# Substitutions in a nanobody designed against a YceI-like protein

The target is a lipid/polyisoprenoid-binding YceI-like domain-containing protein from Flavobacteriales.

Target sequence: MKKIILSLFCLLTISTLKAQEYSINSEKSIVEFNYVSEDAVGTINGVKGTIKFDPSDLSKSYFEGRANISTINTGNKTRDAHLNAPDYFDTEKYPEIIFKSESLSLVNEEYVMKGKMTIKDISNDEEITFKFDKGVFLGKCVVYSNDYKIKTQKNRDDSKILIKISVPIL

Starting nanobody, numbered sequentially along the chain: EVQLVESGGGVVQPGGSLRLSCVASRITIGVDTMAWYRQTPGNQRDWLATINDRGKTKYADSVKGRFTVSRDNAKNTVYLQMNSLRPEDTALYYCRDDWFGYWGQGTLVTVSS

Co-folded model of the target and the binder:
């Protein structure tokens, strides 16, 4: 009778070795931004991509997000048209903003992912702090439009863009 | 457009209670530190309380022990429970999104003796 208990204990150690793969709810996903010096607030909708997230082993995690810039909405149609033009985002040639994670860590109870963000033909290292709460990945990021040569400002600090990202899963 | 909308203000007697709500639209507040302020005519806005994205709170000395800030991220809402109200609590009350720097339009609280 005592030998049966030992074999059952061994079966529990194998079942949980994979990163969780999530399907993004693109229709309900949103990128919110504030171009601080201009007090210009807007949205970009329809995030697509890949989420693999293993909170027990962050080295197995990978995030890729793609946002279609043509959905940009600042509440001003003239501004939105200028943002799509060649001297801004040039969306006919570069329709997407792309982020690909390279590392994830847990810092002071916050997940921090570092990776490459590509806007137009320029890629830079960027950092997204996030949490996963009730089926939604919620992120924050700071970028500078000068780093992407989009309507550059005299001082880099004046090109600051604050970003909030909401990516529900299916 | 992005909006923060306060509600729950009104007229109350000294010692009374009110619960204020701040509902955000077109922004997601779940990653934000949110704050409550109040303003009397001719004065600057005074900070009252802060709640961070993990629920940790801080209070100004003038309201500590009487006011409680809370949040419900599923409803995209923050609350201010105000107890033991005094005539000097009469003010226009605002919520604020720390990350983007948005203000609501305010809700009026009147404590009349």
């Amino acid at each position: 009778m005592k030998k049966i208990i030992l074999s059952l204990f061994c079966l529990l150690t194998i079942s949980t070795l994979k990163a969780q793969e999530y399907s993004i709810n693109s229709e309900k996903s949103i990128v919110e931004f504030n171009y601080v010096s201009e007090d210009a607030v807007g949205t970009i909708n329809g995030v697509k991509g890949t989420i693999k997230f293993d909170p027990s082993d962050l080295s197995k995690s990978y995030f890729e997000g793609r946002a279609n810039i043509s959905t940009i909405n600042t509440g001003n149609k003239t501004r939105d048209a200028h943002l799509n033009a060649p001297d801004y985002f040039d969306t006919e040639k570069y329709p997407e903003i792309i982020f690909k994670s390279e590392s994830l860590s847990l810092v002071n109870e916050e997940y921090v992912m570092k990776g490459k963000m590509t806007i137009k033909d320029i890629s830079n290292d960027e950092e997204i702090t996030f949490k996963f709460d009730k089926g939604v990945f919620l992120g924050k990021c700071v970028v500078y439009s000068n780093d992407y040569k989009i309507k550059t400002q005299k001082n880099r600090d004046d090109s600051k863009i604050l970003i909030k990202i909401s990516v529900p899963i299916l | 457009e992005v909006q923060l909308v306060e509600s729950g203000g009104g007229v109350v007697q000294p010692g009374g209670s009110l619960r204020l709500s701040c509902v955000a639209s077109r922004i997601t507040i779940g990653v934000d530190t949110m704050a409550w302020y109040r303003q009397t005519p001719g004065n600057q806005r005074d900070w009252l309380a802060t709640i961070n994205d993990r629920g940790k709170t801080k209070y100004a000395d003038s309201v500590k022990g009487r006011f409680t800030v809370s949040r419900d991220n599923a409803k995209n809402t923050v609350y201010l429970q105000m107890n033991s109200l005094r005539p000097e609590d009469t003010a226009l009350y605002y919520c604020r999104d720390d990350w983007f720097g948005y203000w609501g339009q305010g809700t009026l609280v009147t404590v009349s003796s």

All structures and binding changes are computational predictions, not measurements.

## Step 1. p.Phe100Tyr

Carrying p.Phe100Tyr, the binder is predicted to bind less well than the starting design. Phe100, in CDR3, lies against target strand residues Glu32, Phe33, Asn34, Leu162 and Lys164, with a backbone hydrogen bond to Asn34. The tyrosine variant cannot be placed reliably, so its contacts are unknown. The site may accommodate a polar hydroxyl poorly. The starting sequence remains the working design.

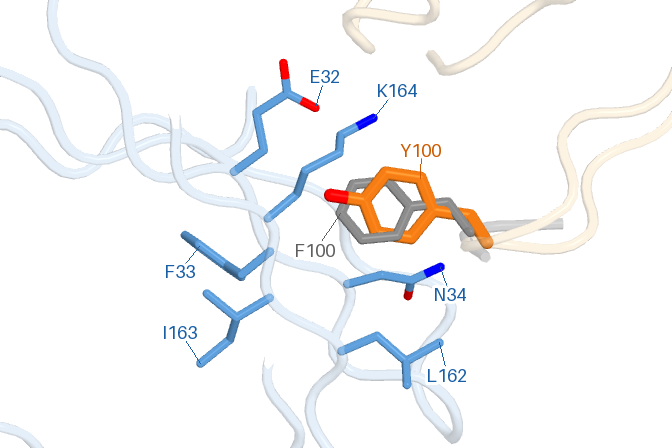
p.Phe100Tyr with target Glu32, Phe33, Asn34, Leu162, Ile163 and Lys164; in close-ups the old side chain is gray, the new one orange and the target's residues blue. The close-ups each come from a single predicted structure, whose polar contacts are dashed; a bond that most other predictions lack is treated as absent in the text.

## Step 2. p.Thr28Asp

Predicted binding after p.Thr28Asp is sharply reduced. Thr28, in CDR1, forms backbone hydrogen bonds with target Glu32 and Lys164, whereas the variant has no dependable binding geometry. A carboxylate this close to Glu32 could be repelled and pull that stretch of backbone away. Thr28 stays.

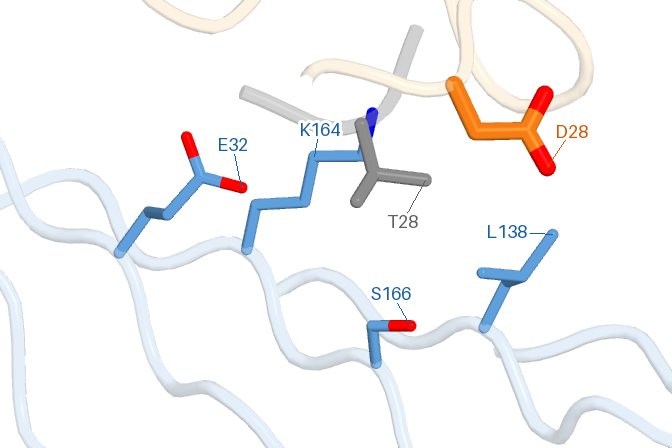
p.Thr28Asp with target Glu32, Leu138, Lys164 and Ser166.

## Step 3. p.Trp99Phe

When p.Trp99Phe is modeled, the complex is stabilized. Trp99, in CDR3, rests against target Lys140, Val142, Leu162 and Lys164 and hydrogen-bonds to the Ile163 backbone. Phenylalanine gives up that bond but keeps the packing, and binder Arg54 gains a hydrogen bond to the backbone of target Asn108. The smaller ring may sit more easily among the aliphatic side chains and lysine stems. This variant becomes the working design.

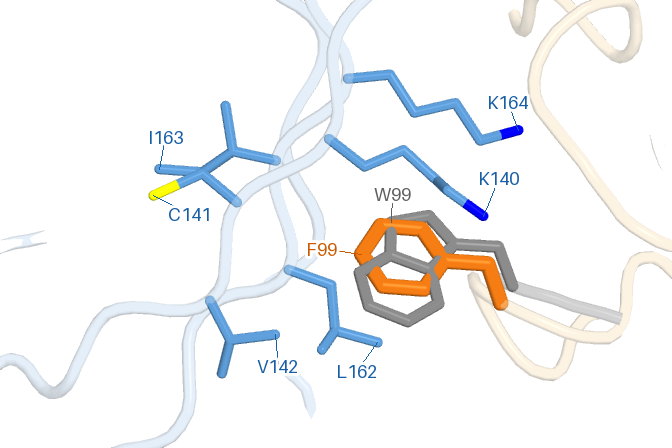
p.Trp99Phe with target Lys140, Cys141, Val142, Leu162, Ile163 and Lys164.

## Step 4. p.Tyr102Ile

p.Tyr102Ile appears beneficial to predicted binding. Tyr102, at the end of CDR3, leans on target Val41, while isoleucine only grazes Val41 and Asn34. Binder Arg54 also loses its bond to target Asn108. These sparser contacts do not explain the gain. Ile102 joins Phe99 in the working design.

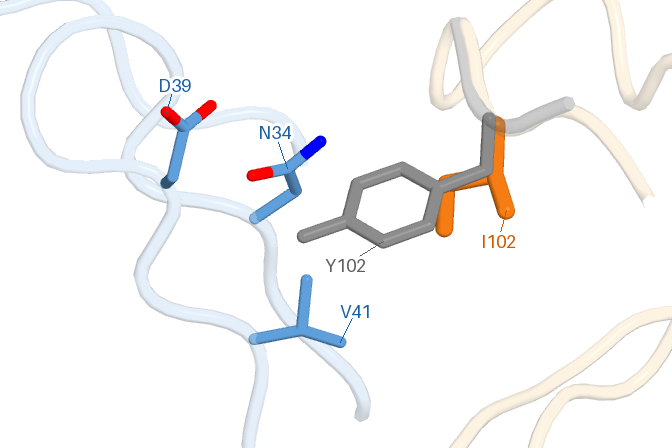
p.Tyr102Ile with target Asn34, Asp39 and Val41.

## Step 5. p.Thr28Asp

Due to p.Thr28Asp, now made alongside Phe99 and Ile102, the predicted interaction is severely undermined. In the working design, the Thr28 side chain hydrogen-bonds to target Glu32, supplementing the backbone bonds to Glu32 and Lys164. The aspartate variant again cannot be positioned with confidence. Exchanging a hydroxyl donor for a like charge beside Glu32 is a plausible cause, and Thr28 is retained.

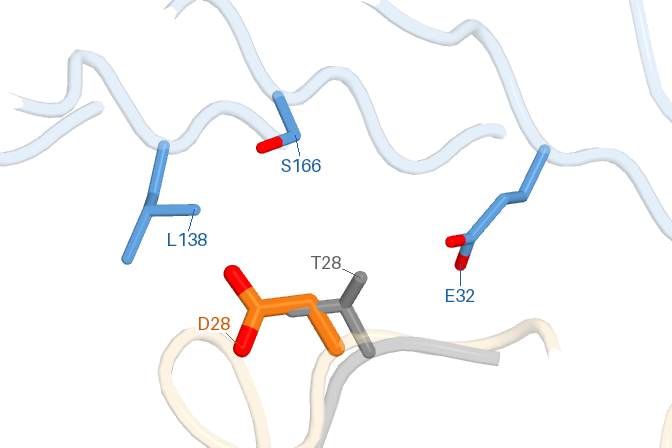
p.Thr28Asp, laid onto the earlier design's pose, with target Glu32, Leu138 and Ser166.

## Step 6. p.Ile27Leu

Carrying p.Ile27Leu, the binder is expected to bind about as well as the working design. Ile27, in CDR1, only brushes target Glu32. Leucine lightly touches Glu32 and Lys164, and binder Val31 adds contact with target Gly139. Exchanging nonpolar isomers at so marginal a contact seems to matter little, and Ile27 stays.

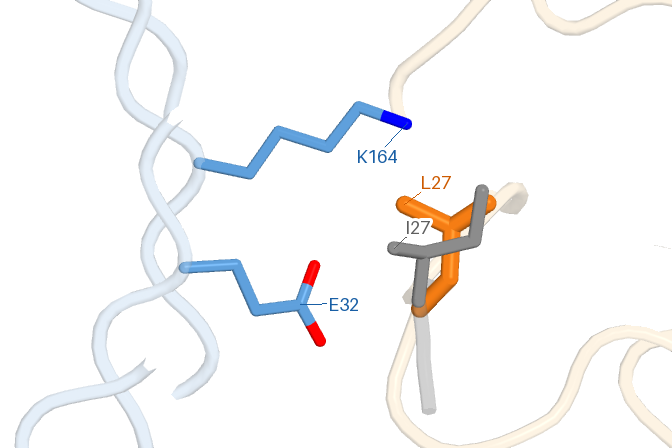
p.Ile27Leu with target Glu32 and Lys164.

## Step 7. p.Ile27Lys

Binding after p.Ile27Lys is predicted to fall steeply. Like isoleucine, lysine only skims target Glu32, and it forms no salt bridge there. Meanwhile, binder Thr28 loses its backbone hydrogen bond to target Lys164. An unpaired positive charge near Lys164 may disturb the way CDR1 is anchored. The substitution is dropped.

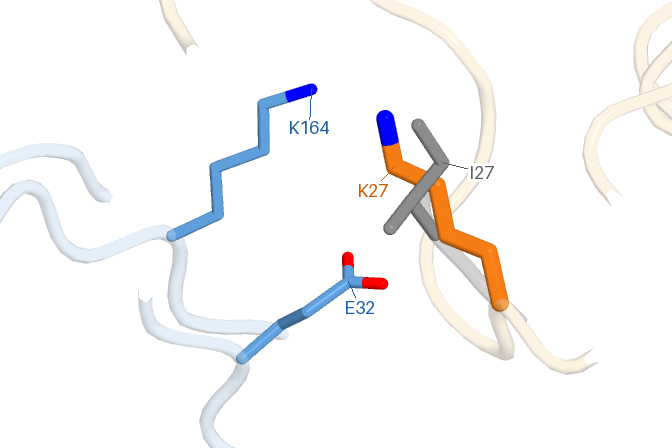
p.Ile27Lys with target Glu32 and Lys164.

## Step 8. p.Phe100Gln

When p.Phe100Gln is modeled, the complex is strongly destabilized. Phe100 covers target Glu32 to Asn34 and Leu162 to Lys164, but glutamine offers only a side-chain hydrogen bond to Asn34. The backbone bond from binder Gly30 to target Lys131 disappears, as does the salt bridge from binder Asp97 to target Lys164. A flexible amide apparently cannot replace the ring's broad nonpolar face. Phe100 is kept.

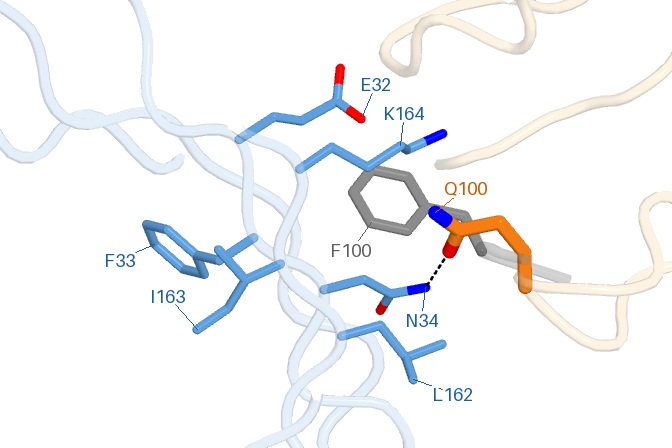
p.Phe100Gln with target Glu32, Phe33, Asn34, Leu162, Ile163 and Lys164.

## Step 9. p.Val31Phe

p.Val31Phe appears largely inconsequential for predicted binding. Val31, in CDR1, contacts target Leu138, Lys140 and Lys164, with a backbone hydrogen bond to Lys140. Phenylalanine preserves that bond and trades Lys164 for Lys131 and Gly139. Binder Asp32 gains a salt bridge to Lys140, but binder Gly30 and Asp53 lose their backbone bonds to Lys131, and binder Asp97 loses its bridge to Lys164. Gains and losses may cancel, and the working design is unchanged.

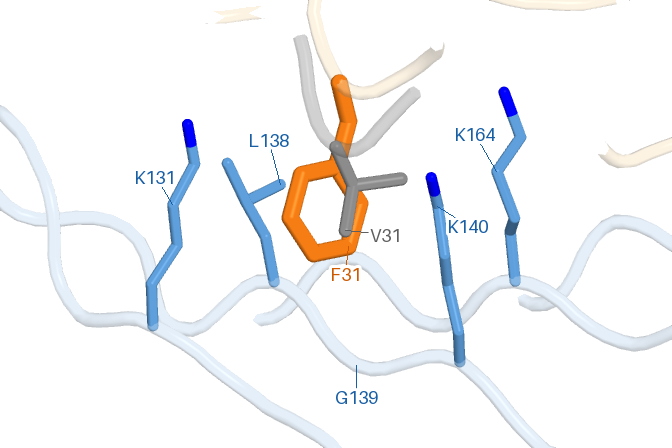
p.Val31Phe with target Lys131, Leu138, Gly139, Lys140 and Lys164.

## Step 10. p.Ile27Trp

With p.Ile27Trp, the modeled interaction is essentially undisturbed in strength. The light contact with target Glu32 gives way to packing against Val41, and binder Arg26 gains hydrogen bonds to the backbone of target Val41, Asn73 and Thr74. In exchange, binder Gly30 loses its bond to target Lys131, and binder Val31 its packing with target Lys140 and Lys164. CDR1 seems to redistribute its contacts without net benefit, so Ile27 remains.

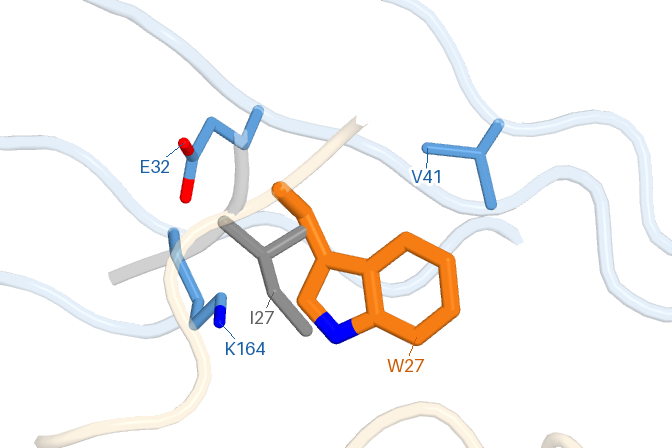
p.Ile27Trp with target Glu32, Val41 and Lys164.

## Step 11. p.Phe100His

Carrying p.Phe100His, the binder is greatly impaired in predicted binding. Where Phe100 spans the target strands bearing Phe33 and Leu162, the histidine variant yields no trustworthy pose. Imidazole is aromatic, but smaller and more polar. Together with the tyrosine and glutamine results, this suggests that the site prefers a wholly nonpolar ring. Phe100 stays.

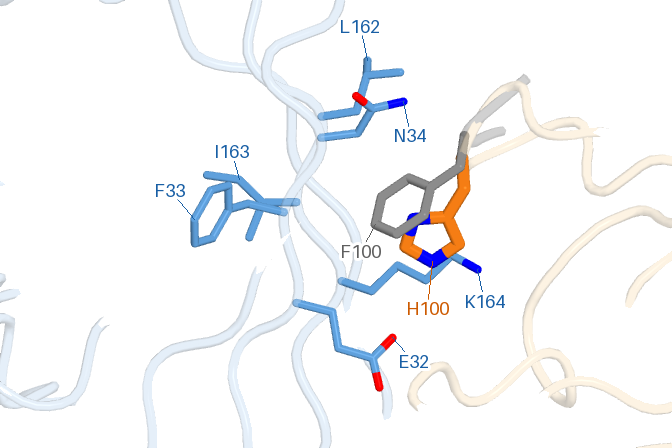
p.Phe100His, laid onto the earlier design's pose, with target Glu32, Phe33, Asn34, Leu162, Ile163 and Lys164.

## Step 12. p.Phe99Ile

Computed binding after p.Phe99Ile is much reduced. Phe99 reaches target Lys140, Val142, Leu162, Ile163 and Lys164, whereas isoleucine meets only the lysines. Binder Thr28 gains some packing with target Glu32. Hydrophobicity alone seems insufficient here, probably because the shorter, branched side chain lacks the reach and flat face of a ring. Phe99 is retained.

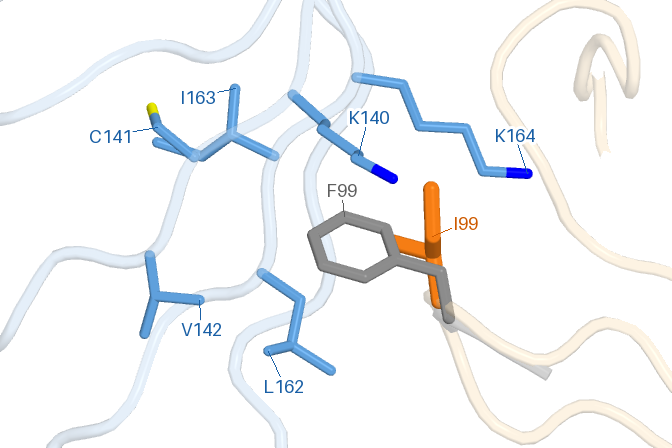
p.Phe99Ile with target Lys140, Cys141, Val142, Leu162, Ile163 and Lys164.

## Step 13. p.Ile27His

When p.Ile27His is modeled, the complex is destabilized. Histidine lies more fully against target Glu32 than isoleucine does, while binder Val31 exchanges contact with target Lys164 for Lys131. The contacts give no clear cause, although the series suggests that position 27 tolerates hydrophobic residues better than polar, basic ones. The substitution is not carried forward.

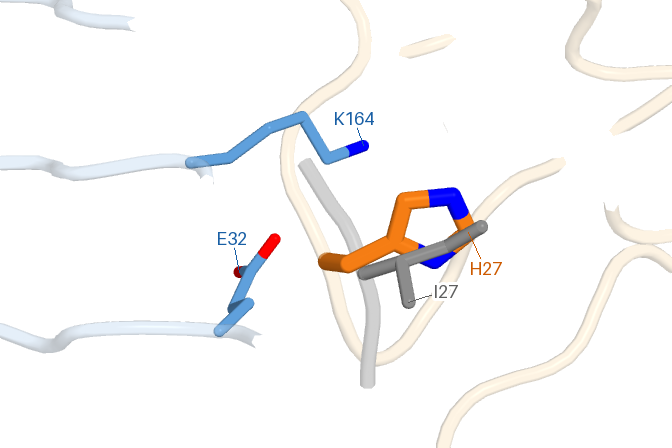
p.Ile27His with target Glu32 and Lys164.

## Step 14. p.Val31Thr

p.Val31Thr appears favorable for predicted binding. Threonine keeps valine's contact with target Leu138 and its backbone bond to Lys140, and replaces packing against the lysines with a hydrogen bond to Lys164. Its similar shape and added hydroxyl plausibly suit this partly nonpolar, partly charged patch.

Elsewhere, binder Asp32 gains a salt bridge to target Lys140, and binder Asp53 is relieved of a close like charge, target Glu110. Binder Gln3 takes over from Val2 against target Val41, and binder Gly30 loses its bond to target Lys131. These shifts may also influence the result. Thr31 enters the working design.

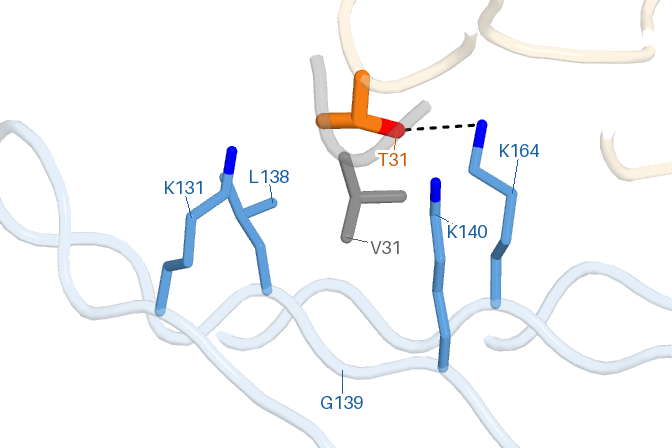
p.Val31Thr with target Lys131, Leu138, Gly139, Lys140 and Lys164.

## Step 15. p.Asp32Tyr

Due to p.Asp32Tyr, the predicted interaction is heavily undermined. Binder Asp32, in CDR1, forms salt bridges with target Lys140 and Lys164 and also rests against the latter. No reliable placement emerges for the variant. Tyrosine removes the countercharge and adds bulk between the lysines, either of which could be responsible. Asp32 is kept.

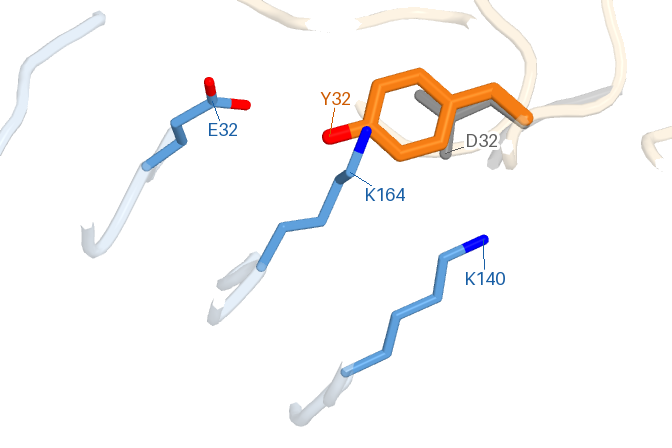
p.Asp32Tyr, laid onto the earlier design's pose, with target Glu32, Lys140 and Lys164.

## Step 16. p.Asp98Glu

Carrying p.Asp98Glu, the binder is roughly unchanged in predicted binding. Neither acid at this CDR3 position makes persistent contact with the target, which probably explains why an extra methylene has little effect. Asp98 stays.

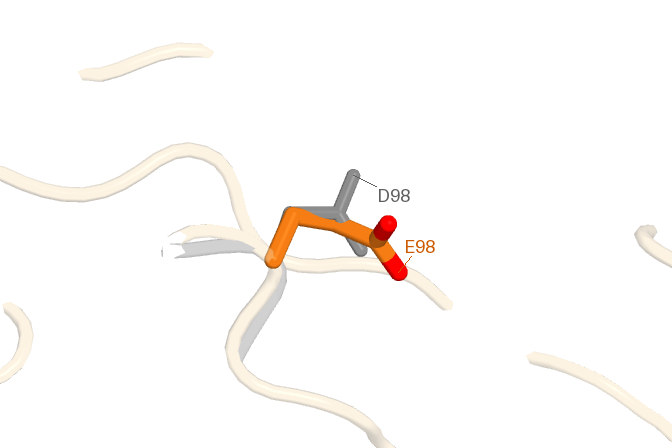
p.Asp98Glu, with no target residue close enough to be drawn.

## Step 17. p.Phe99Tyr

Expected binding after p.Phe99Tyr is about the same. Tyrosine preserves the ring's contacts with target Lys140, Leu162, Ile163 and Lys164 and adds hydrogen bonds to the backbone of Cys141 and Ile163. Binder Thr31, however, loses its hydrogen bond to Lys164. That loss and the cost of desolvating a hydroxyl may offset the new bonds. Phe99 remains.

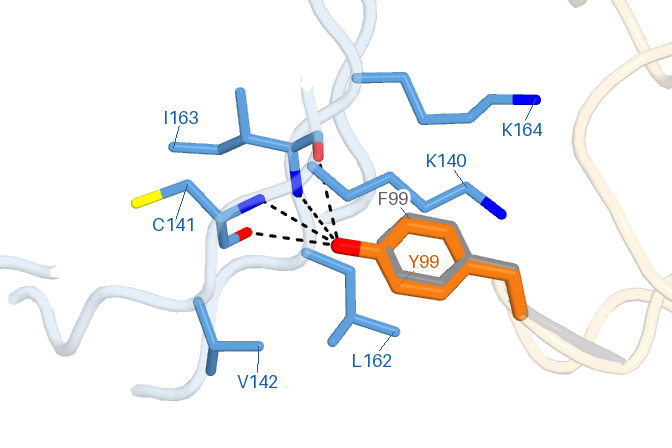
p.Phe99Tyr with target Lys140, Cys141, Val142, Leu162, Ile163 and Lys164.

## Final design

The best design combines p.Val31Thr, p.Trp99Phe and p.Tyr102Ile. It is predicted to bind far better than the starting nanobody, with moderate confidence in the modeled interface.

Final sequence: EVQLVESGGGVVQPGGSLRLSCVASRITIGTDTMAWYRQTPGNQRDWLATINDRGKTKYADSVKGRFTVSRDNAKNTVYLQMNSLRPEDTALYYCRDDFFGIWGQGTLVTVSS

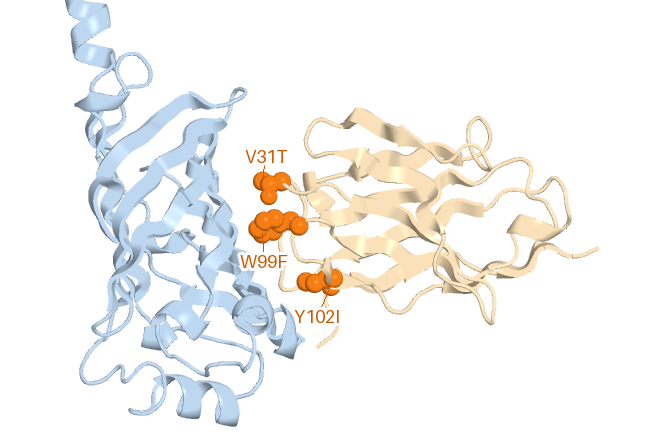
The whole final complex, with the target pale blue, the binder pale orange and the side chains that differ from the start as orange spheres.

## What the predictions favor

The predictions favor a binder that covers the target's strands around Lys164 with aromatic rings from CDR3 and polar groups from CDR1. Binder position 100, over target Glu32 to Asn34 and Leu162, favors phenylalanine above every more polar replacement tried. Position 99, between target Lys140, Leu162 and Lys164, favors a single ring: phenylalanine and tyrosine are comparable, tryptophan is less favorable, and isoleucine is much less so.

In CDR1, the models favor threonine at 28 to hydrogen-bond with target Glu32, threonine at 31 to meet target Leu138 and Lys164, and aspartate at 32 to pair with target Lys140 and Lys164. At the periphery, binder Gln3 and Arg26 engage target Val41 and binder Asp53 pairs with target Lys131, although these positions are untested. Isoleucine is preferred to tyrosine at 102 for unclear reasons, position 27 accepts the hydrophobic residues tried, and position 98 accepts either acid.

The predictions argue against aspartate at 28, lysine or histidine at 27, giving up the acid at 32 for tyrosine, and sacrificing ring packing at 99 or 100.